# Antibody substitutions against hydroxyisourate hydrolase

The target is hydroxyisourate hydrolase from Metabacillus, or possibly one domain of it.

Target sequence: MTITLSIHVLDLNSGVPAEGVKIEFWKIDETNMYLVTKFITNQDGRITPQLIEQAGEYQLLFYIGDYFKSKTIHLSKPMFLNKVPIQFGIEISNRNYHIPLLISPWGYQTYRGS

Starting antibody Fv, with each chain numbered sequentially: VH: QVQLQQSGSEMARPGASVKLPCKASGDTFYQNSYHWVKQRHGHGPEWIGNIYVNSEYINYAEKFKNKVTLTVDRSSRTVYMHLSRLTSEDSAVYYCTRLHTETQVRYWGQGTSLTVSS VL: DILMTQTPLSLPVSLGDQASISCRSSQNILEYGGKYSLEWYLQRPGQSPKLLIYKVTTPASGVPDRFSGSGSGTDFTLKISRVEAEDLGIYYCFQEGDTYMTFGGGTKLEIK

A model of the two together, with the target as the first chain:
């Protein structure tokens, strides 16, 4: 039986979905990390839902610095936020996880959506 | 245990195309990438490319970009390598392989021997 | 791309000898994510490669303790303390970085 993971990235600086955000998806096992896949957000700020076969700890790494550099906005050097990691747990008993990410050059927010 | 089933032998004429399957069995499929490796007789292995099952993101070695297309059929748990415009240089054994993340063991298919001859 | 250079290309031995195979990478191949860096494989004629050592030093399941790996950075070594007939074949070092796999050119371990 598989678990579904979905992601939605919203650009709070411009008020639109964040298209073109590079993301790395990692499985965490004790002290090691294993790359599961890479993807890029579509025009709706979303990715194809990911099928997860193992409970445990995971990390998403969002390349929001590269995303904002492609926009016409003022950015610090070095950037205040460049790569945003989100570590989270997946339980075998839950079938669906949704991770919204709200981003700006100066802050971000995530939570477990429904 | 992970097993990768490949066809044993394939024959083709120059100019044709072939589609080589790699059927995966085991406890994990979607969270993995599958790699393809070419080995000509008397030569060392060459990496062709990989495909991530969940995202269908694909990387190709530069040498193979215009020769190979990788696809996946999630429902049958099968990864495919499509070879086009075959020449005698494409005659080789082709392996599919993946790493089992929990055990750190890399699994190899038995290899498909492709012969391209007129 | 990272190049992997193996030496020697051919290593003739007598059974019971100690053997040592070197692998040098063109760039530092430090682990990313703390997982994979360098592996050693044995390929016997007509067979697919068999994993011997992963993460530079860790033997794979079922691999005899006469096989050991060492090294760091760009220089890596596989040692066989007492060569047995089943150890004959071609040895490859191998690295898997972010995306790419690279094999060394191979070292043929053969009887004198």

All structures and binding outcomes here are predictions, with no experimental measurement behind them.

## Heavy p.Asn54Gln, light p.Tyr32Trp and light p.Lys35Ser

In CDR-H2, heavy Asn54 lies against target Gln50 and Leu51 and hydrogen-bonds to the Leu51 backbone. In CDR-L1, light Tyr32 meets target Trp26, while light Lys35 has no consistent partner.

Substituting all three is computed to be unfavorable relative to the starting design. The mutant cannot be placed reliably on the target, and no single substitution can be blamed.

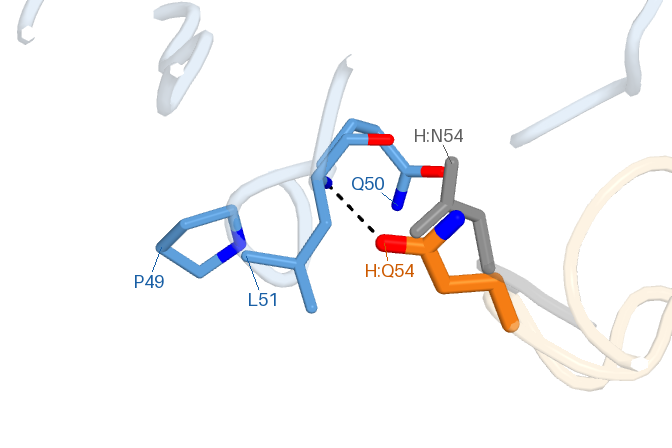
Heavy p.Asn54Gln near target Pro49, Gln50 and Leu51, with the old side chain gray, the new one orange and target residues blue. The close-ups each come from a single predicted structure, whose polar contacts are dashed; some don't hold up in repeat predictions, and the text doesn't count them.

## Light p.Lys35Asn

Here light Lys35, which makes no regular contact, changes alone to a shorter, neutral amide.

By the score, the mutant is level with the starting design, which is retained. Asn35 hydrogen-bonds to the backbone of target Met33, heavy Tyr57 reaches target Ile40, and light Tyr32 reaches target Leu61. These additions bring no evident benefit, perhaps because an exposed hydrogen bond merely replaces one with water.

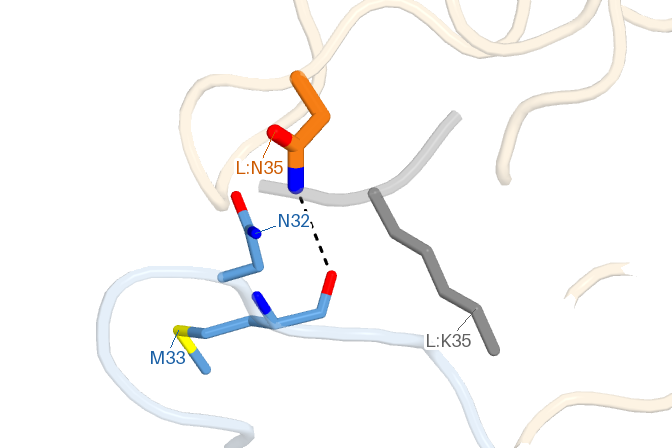
Light p.Lys35Asn near target Asn32 and Met33, with the old binder overlaid on the new pose.

## Light p.Gly34Thr

Light Gly34, also in CDR-L1, has no lasting contact with the target. Threonine adds a small, branched side chain.

The computed effect is neutral, and the substitution is not kept. Thr34 only grazes target Met33 and Tyr34, probably burying too little surface to matter.

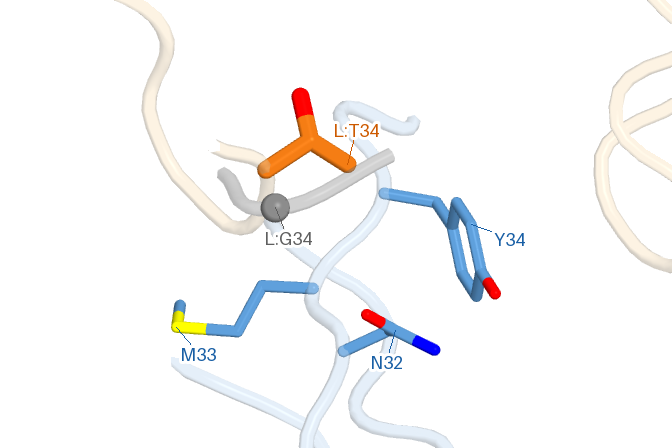
Light p.Gly34Thr beside target Asn32, Met33 and Tyr34.

## Heavy p.Ser55Phe

Heavy Ser55 in CDR-H2 nestles against target Thr37 and Phe39, hydrogen-bonding to Thr37 and to the backbone of Lys38.

Phenylalanine is computed to be strongly unfavorable, and the mutant finds no dependable binding position. A bulky ring without a hydroxyl probably both crowds this target strand and sacrifices serine's hydrogen bonding.

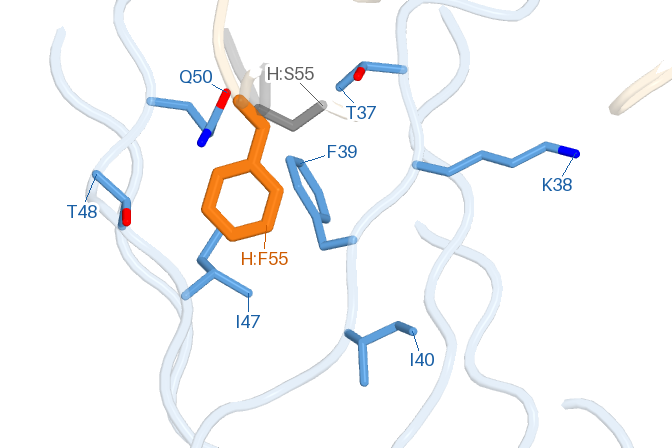
Heavy p.Ser55Phe with target Thr37 to Ile40, Ile47, Thr48 and Gln50.

## Heavy p.Thr101Asn

Heavy Thr101 in CDR-H3 rests on target Tyr34. Asparagine keeps the position polar but swaps a hydroxyl and methyl for a flat amide.

This mutant is superior by the score and becomes the best design so far. Asn101 touches the same tyrosine, so the contacts do not explain the gain.

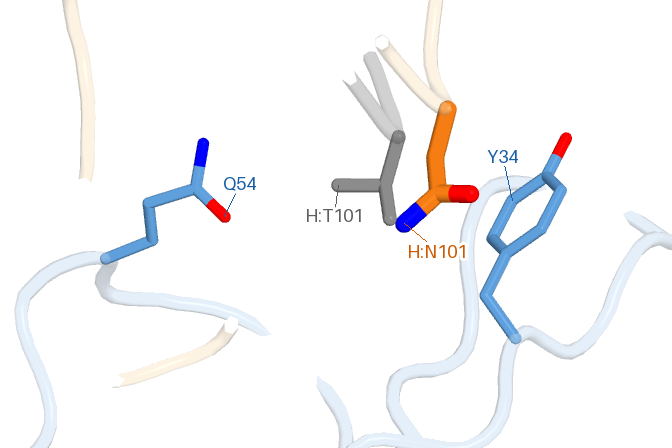
Heavy p.Thr101Asn with target Tyr34 and Gln54.

## Heavy p.Tyr57Trp

In the design carrying Asn101, heavy Tyr57 of CDR-H2 leans on target Lys38.

Tryptophan is computed to be favorable and joins Asn101 in the best design so far. Trp57 spans target Lys38, Phe39 and Ile40. Its broader ring system likely buries more nonpolar surface, including the hydrocarbon stem of the lysine.

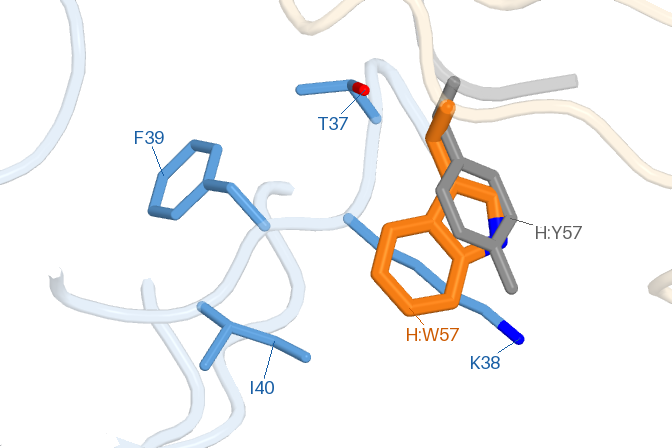
Heavy p.Tyr57Trp alongside target Thr37, Lys38, Phe39 and Ile40.

## Heavy p.Gln31Val, heavy p.Asn54Tyr and light p.Lys35Thr

Heavy Gln31 in CDR-H1 contacts target Val36, Ile52 and Glu53, and hydrogen-bonds to Tyr58 and the backbones of Glu53 and Gln54. Heavy Asn54 still engages target Gln50 and Leu51, while light Lys35 brushes target Asn32.

Against the best design so far, the mutant is far inferior by the score. Its placement is uncertain. Valine cannot reproduce glutamine's side-chain hydrogen bonds, a plausible cause, although the other substitutions may contribute.

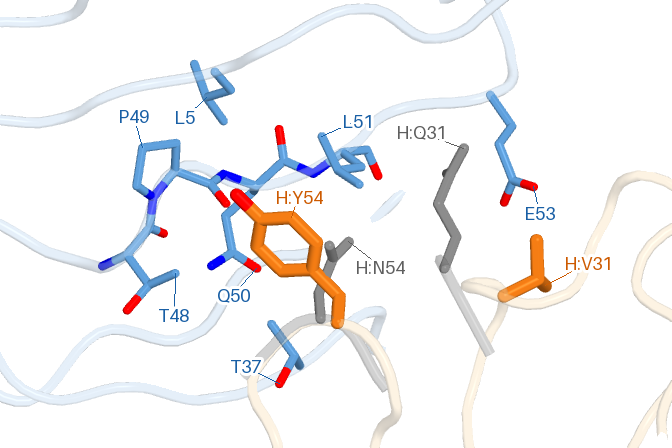
Heavy p.Gln31Val and p.Asn54Tyr overlaid on the earlier design's pose, near target Thr37, Gln50, Leu51 and Glu53.

## Heavy p.Tyr30Ser, heavy p.Gln31Phe and heavy p.Trp57Phe

Heavy Tyr30 in CDR-H1 covers target Thr2, Leu51 and Glu53, with a backbone hydrogen bond to Glu53. Heavy Gln31 holds its polar network, and heavy Trp57 lies along target Lys38 to Ile40.

The combination is computed to be highly unfavorable, with no trustworthy arrangement of the complex. Two rings shrink or vanish and an amide is lost, so this mutant alone cannot locate the cause.

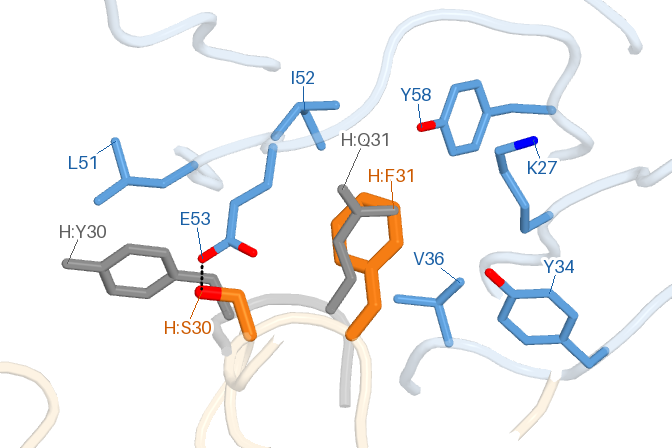
Heavy p.Gln31Phe and p.Tyr30Ser near target Val36, Leu51, Ile52, Glu53 and Tyr58.

## Heavy p.Tyr30Ser

Serine now replaces heavy Tyr30 on its own, removing the ring from the surface formed by target Thr2, Leu51 and Glu53.

By the score, the mutant is much inferior to the best design so far. Again the binding position is unresolved. Serine may be too short to support the loop against Glu53.

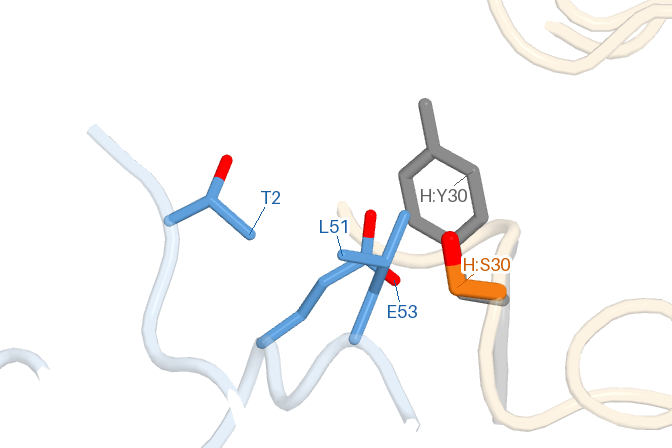
Heavy p.Tyr30Ser with target Thr2, Leu51 and Glu53.

## Heavy p.Gln31Phe

This mutant changes only heavy Gln31, the hydrogen-bond partner of target Glu53, Gln54 and Tyr58.

It too is computed to be strongly unfavorable and cannot be positioned with confidence. Phenylalanine, like valine, offers no polar tip, suggesting that this site needs hydrogen bonding more than hydrophobic bulk. Either CDR-H1 substitution from the preceding triple mutant is thus enough for a large predicted loss.

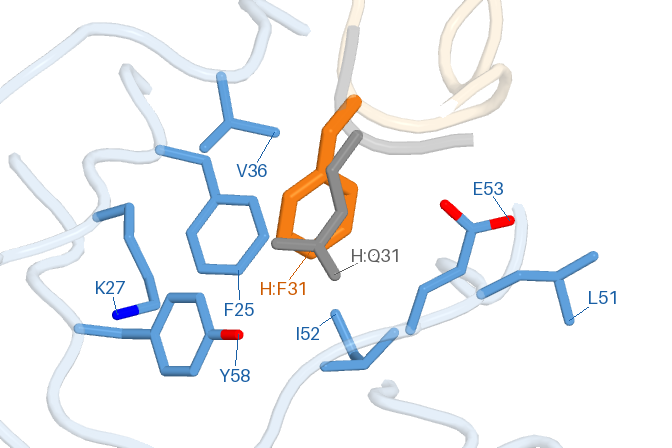
Heavy p.Gln31Phe among target residues including Val36, Ile52, Glu53 and Tyr58.

## Heavy p.Asn54Val

Valine replaces heavy Asn54, which touches target Gln50 and Leu51 and bonds to the Leu51 backbone.

The result is far inferior by the score. Val54 keeps only the Gln50 contact, and heavy Thr28 and Gln31 lose their packing against target Glu53, although light Tyr32 gains target Met33. Valine seems to surrender the hydrogen bond without reaching far enough to compensate.

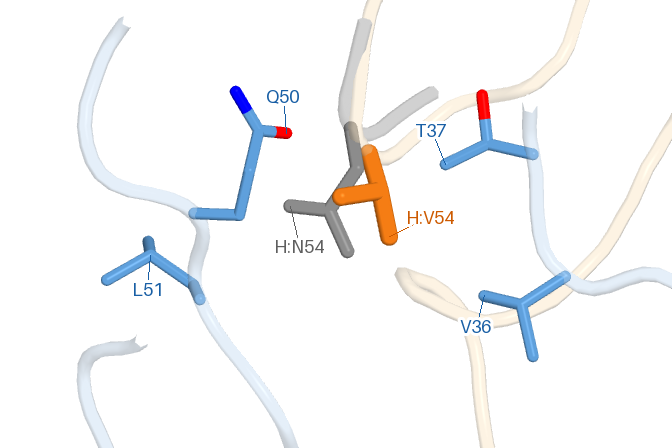
Heavy p.Asn54Val near target Val36, Thr37, Gln50 and Leu51.

## Heavy p.Tyr30Phe, heavy p.Tyr52Leu and heavy p.Ser55Arg

Heavy Tyr30 sits on target Thr2, Leu51 and Glu53. In CDR-H2, heavy Tyr52 lies across target Leu35, Val36 and Thr37, while heavy Ser55 bonds to Thr37 and the Lys38 backbone.

Together, the substitutions are computed to be very unfavorable, and no reliable complex emerges. Arginine may crowd the serine site, as proposed for phenylalanine, but the individual effects cannot be separated.

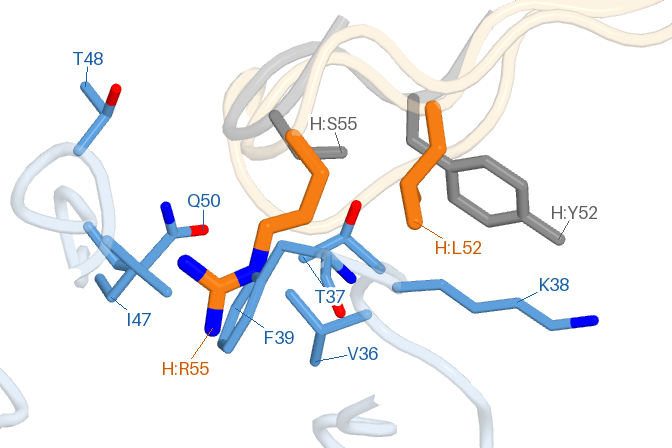
Heavy p.Ser55Arg and p.Tyr52Leu overlaid on the earlier design's pose, near target Val36, Thr37, Lys38 and Phe39.

## Heavy p.Tyr30Ile

Isoleucine puts a branched hydrocarbon where heavy Tyr30 meets target Thr2, Leu51 and Glu53.

The score places this mutant far below the best design so far. Ile30 retains Leu51, Glu53 and the backbone hydrogen bond, but not Thr2. Heavy Asn54 loses its packing on target Leu51, and heavy framework Arg77 loses its salt bridge to target Glu53, while light Lys35 gains target Trp26. Branching near the backbone may shift the loop and disturb its neighbors.

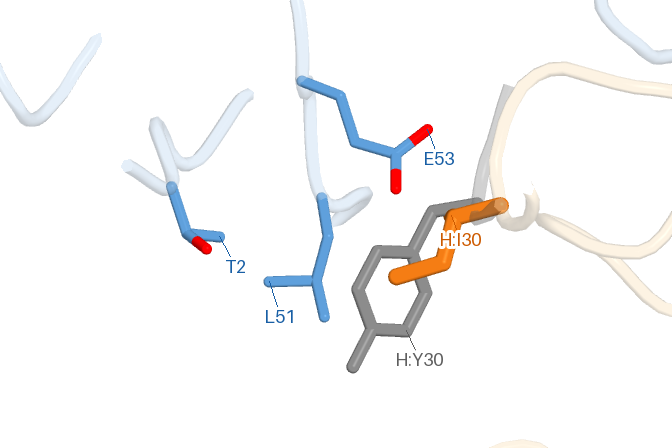
Heavy p.Tyr30Ile beside target Thr2, Leu51 and Glu53.

## Heavy p.Tyr30Gln, heavy p.Asn54Leu and light p.Tyr32Arg

Heavy Tyr30 and Asn54 both touch target Leu51, with the former also on Thr2 and Glu53 and the latter on Gln50. Light Tyr32 has no steady partner in the best design so far.

This mutant is superior by the score, and all three substitutions are carried forward. Gln30 keeps contact with target Glu53, including the backbone hydrogen bond. Leu54 meets target Phe25, Thr37 and Gln50, while Arg32 forms a salt bridge with target Glu24 and rests against Trp26.

Heavy Gln31 loses its packing on target Ile52 and Glu53 and one hydrogen bond to Glu53, but adds one to Gln54. Light Lys35 now bonds to target Asn32.

Leucine's longer nonpolar reach than valine and arginine's complementary charge could both help, but neither is tested alone. In this combination, heavy position 30 evidently does not require a ring.

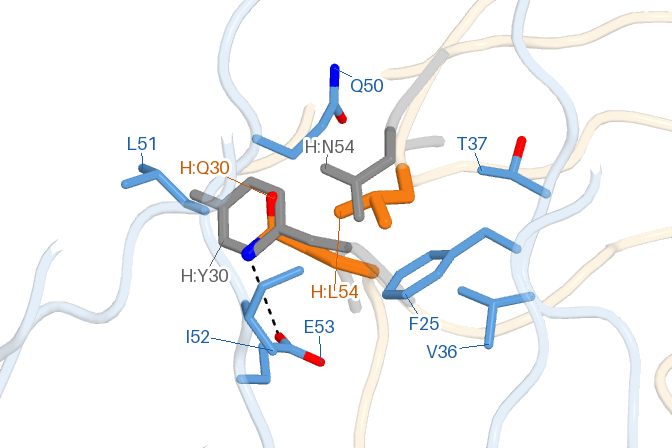
Heavy p.Asn54Leu and p.Tyr30Gln near target Phe25, Thr37, Gln50, Leu51 and Glu53.

## Heavy p.Phe29His

Heavy Phe29 in CDR-H1 engages target Glu53 only through a backbone hydrogen bond.

Histidine is computed to be strongly unfavorable and is not kept. His29 makes no persistent contact, heavy Gln30 loses its backbone bond to target Glu53, and heavy Thr28 leaves target Gln54, though heavy Leu54 gains target Ile52. The phenyl ring probably shapes the loop from within, a role that a more polar ring fills poorly.

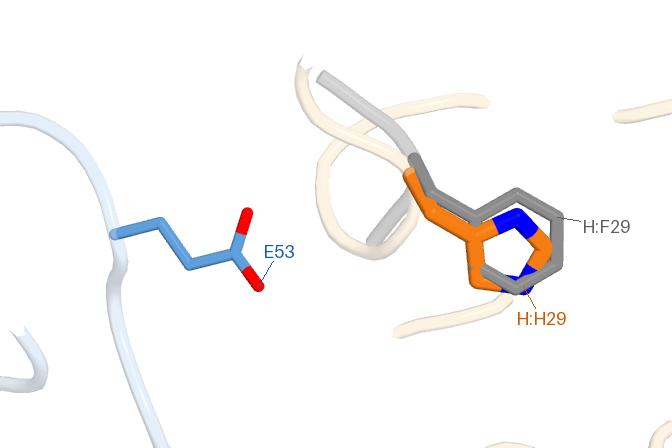
Heavy p.Phe29His with target Glu53.

## The final design and what the target favors

The best design overall carries heavy p.Tyr30Gln, p.Asn54Leu, p.Tyr57Trp and p.Thr101Asn, plus light p.Tyr32Arg. It is far superior to the start by the score, and its interface is predicted with confidence.

Final sequence: VH: QVQLQQSGSEMARPGASVKLPCKASGDTFQQNSYHWVKQRHGHGPEWIGNIYVLSEWINYAEKFKNKVTLTVDRSSRTVYMHLSRLTSEDSAVYYCTRLHNETQVRYWGQGTSLTVSS VL: DILMTQTPLSLPVSLGDQASISCRSSQNILERGGKYSLEWYLQRPGQSPKLLIYKVTTPASGVPDRFSGSGSGTDFTLKISRVEAEDLGIYYCFQEGDTYMTFGGGTKLEIK

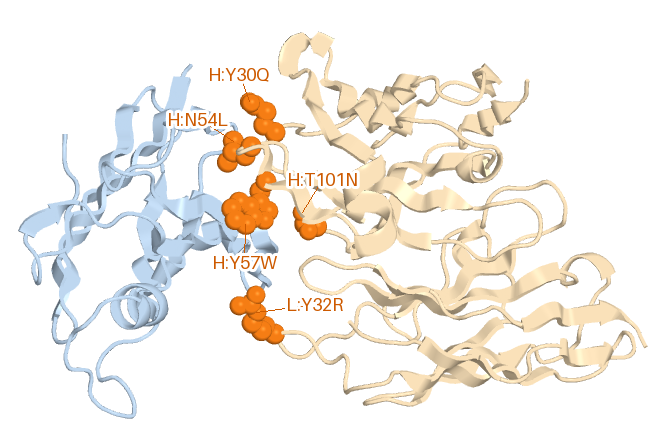
The final complex, with the target pale blue, the binder pale orange and side chains that differ from the start as orange spheres.

The predictions favor a CDR-H1 that holds the target's Glu53–Gln54 loop, with phenylalanine at heavy 29 and a hydrogen-bonding glutamine at heavy 31 that also reaches target Tyr58. Along the target strand from Leu35 to Ile40, they favor a small hydroxyl at heavy 55 and a broad aromatic at heavy 57, with heavy Tyr52 retained. Asparagine is preferred to threonine at heavy 101, against target Tyr34.

Heavy Gln30, heavy Leu54 and light Arg32 are supported as a set, providing a polar residue beside target Glu53, a hydrophobe reaching Phe25 and a positive charge at Glu24.

The predictions argue against bulk at heavy 55, nonpolar side chains at heavy 31, histidine at heavy 29, serine or isoleucine at heavy 30, and valine at heavy 54. The single substitutions at light 34 and 35 offer little. Heavy Glu102 ends up close to the like-charged target Asp29, a possible repulsion that remains untested.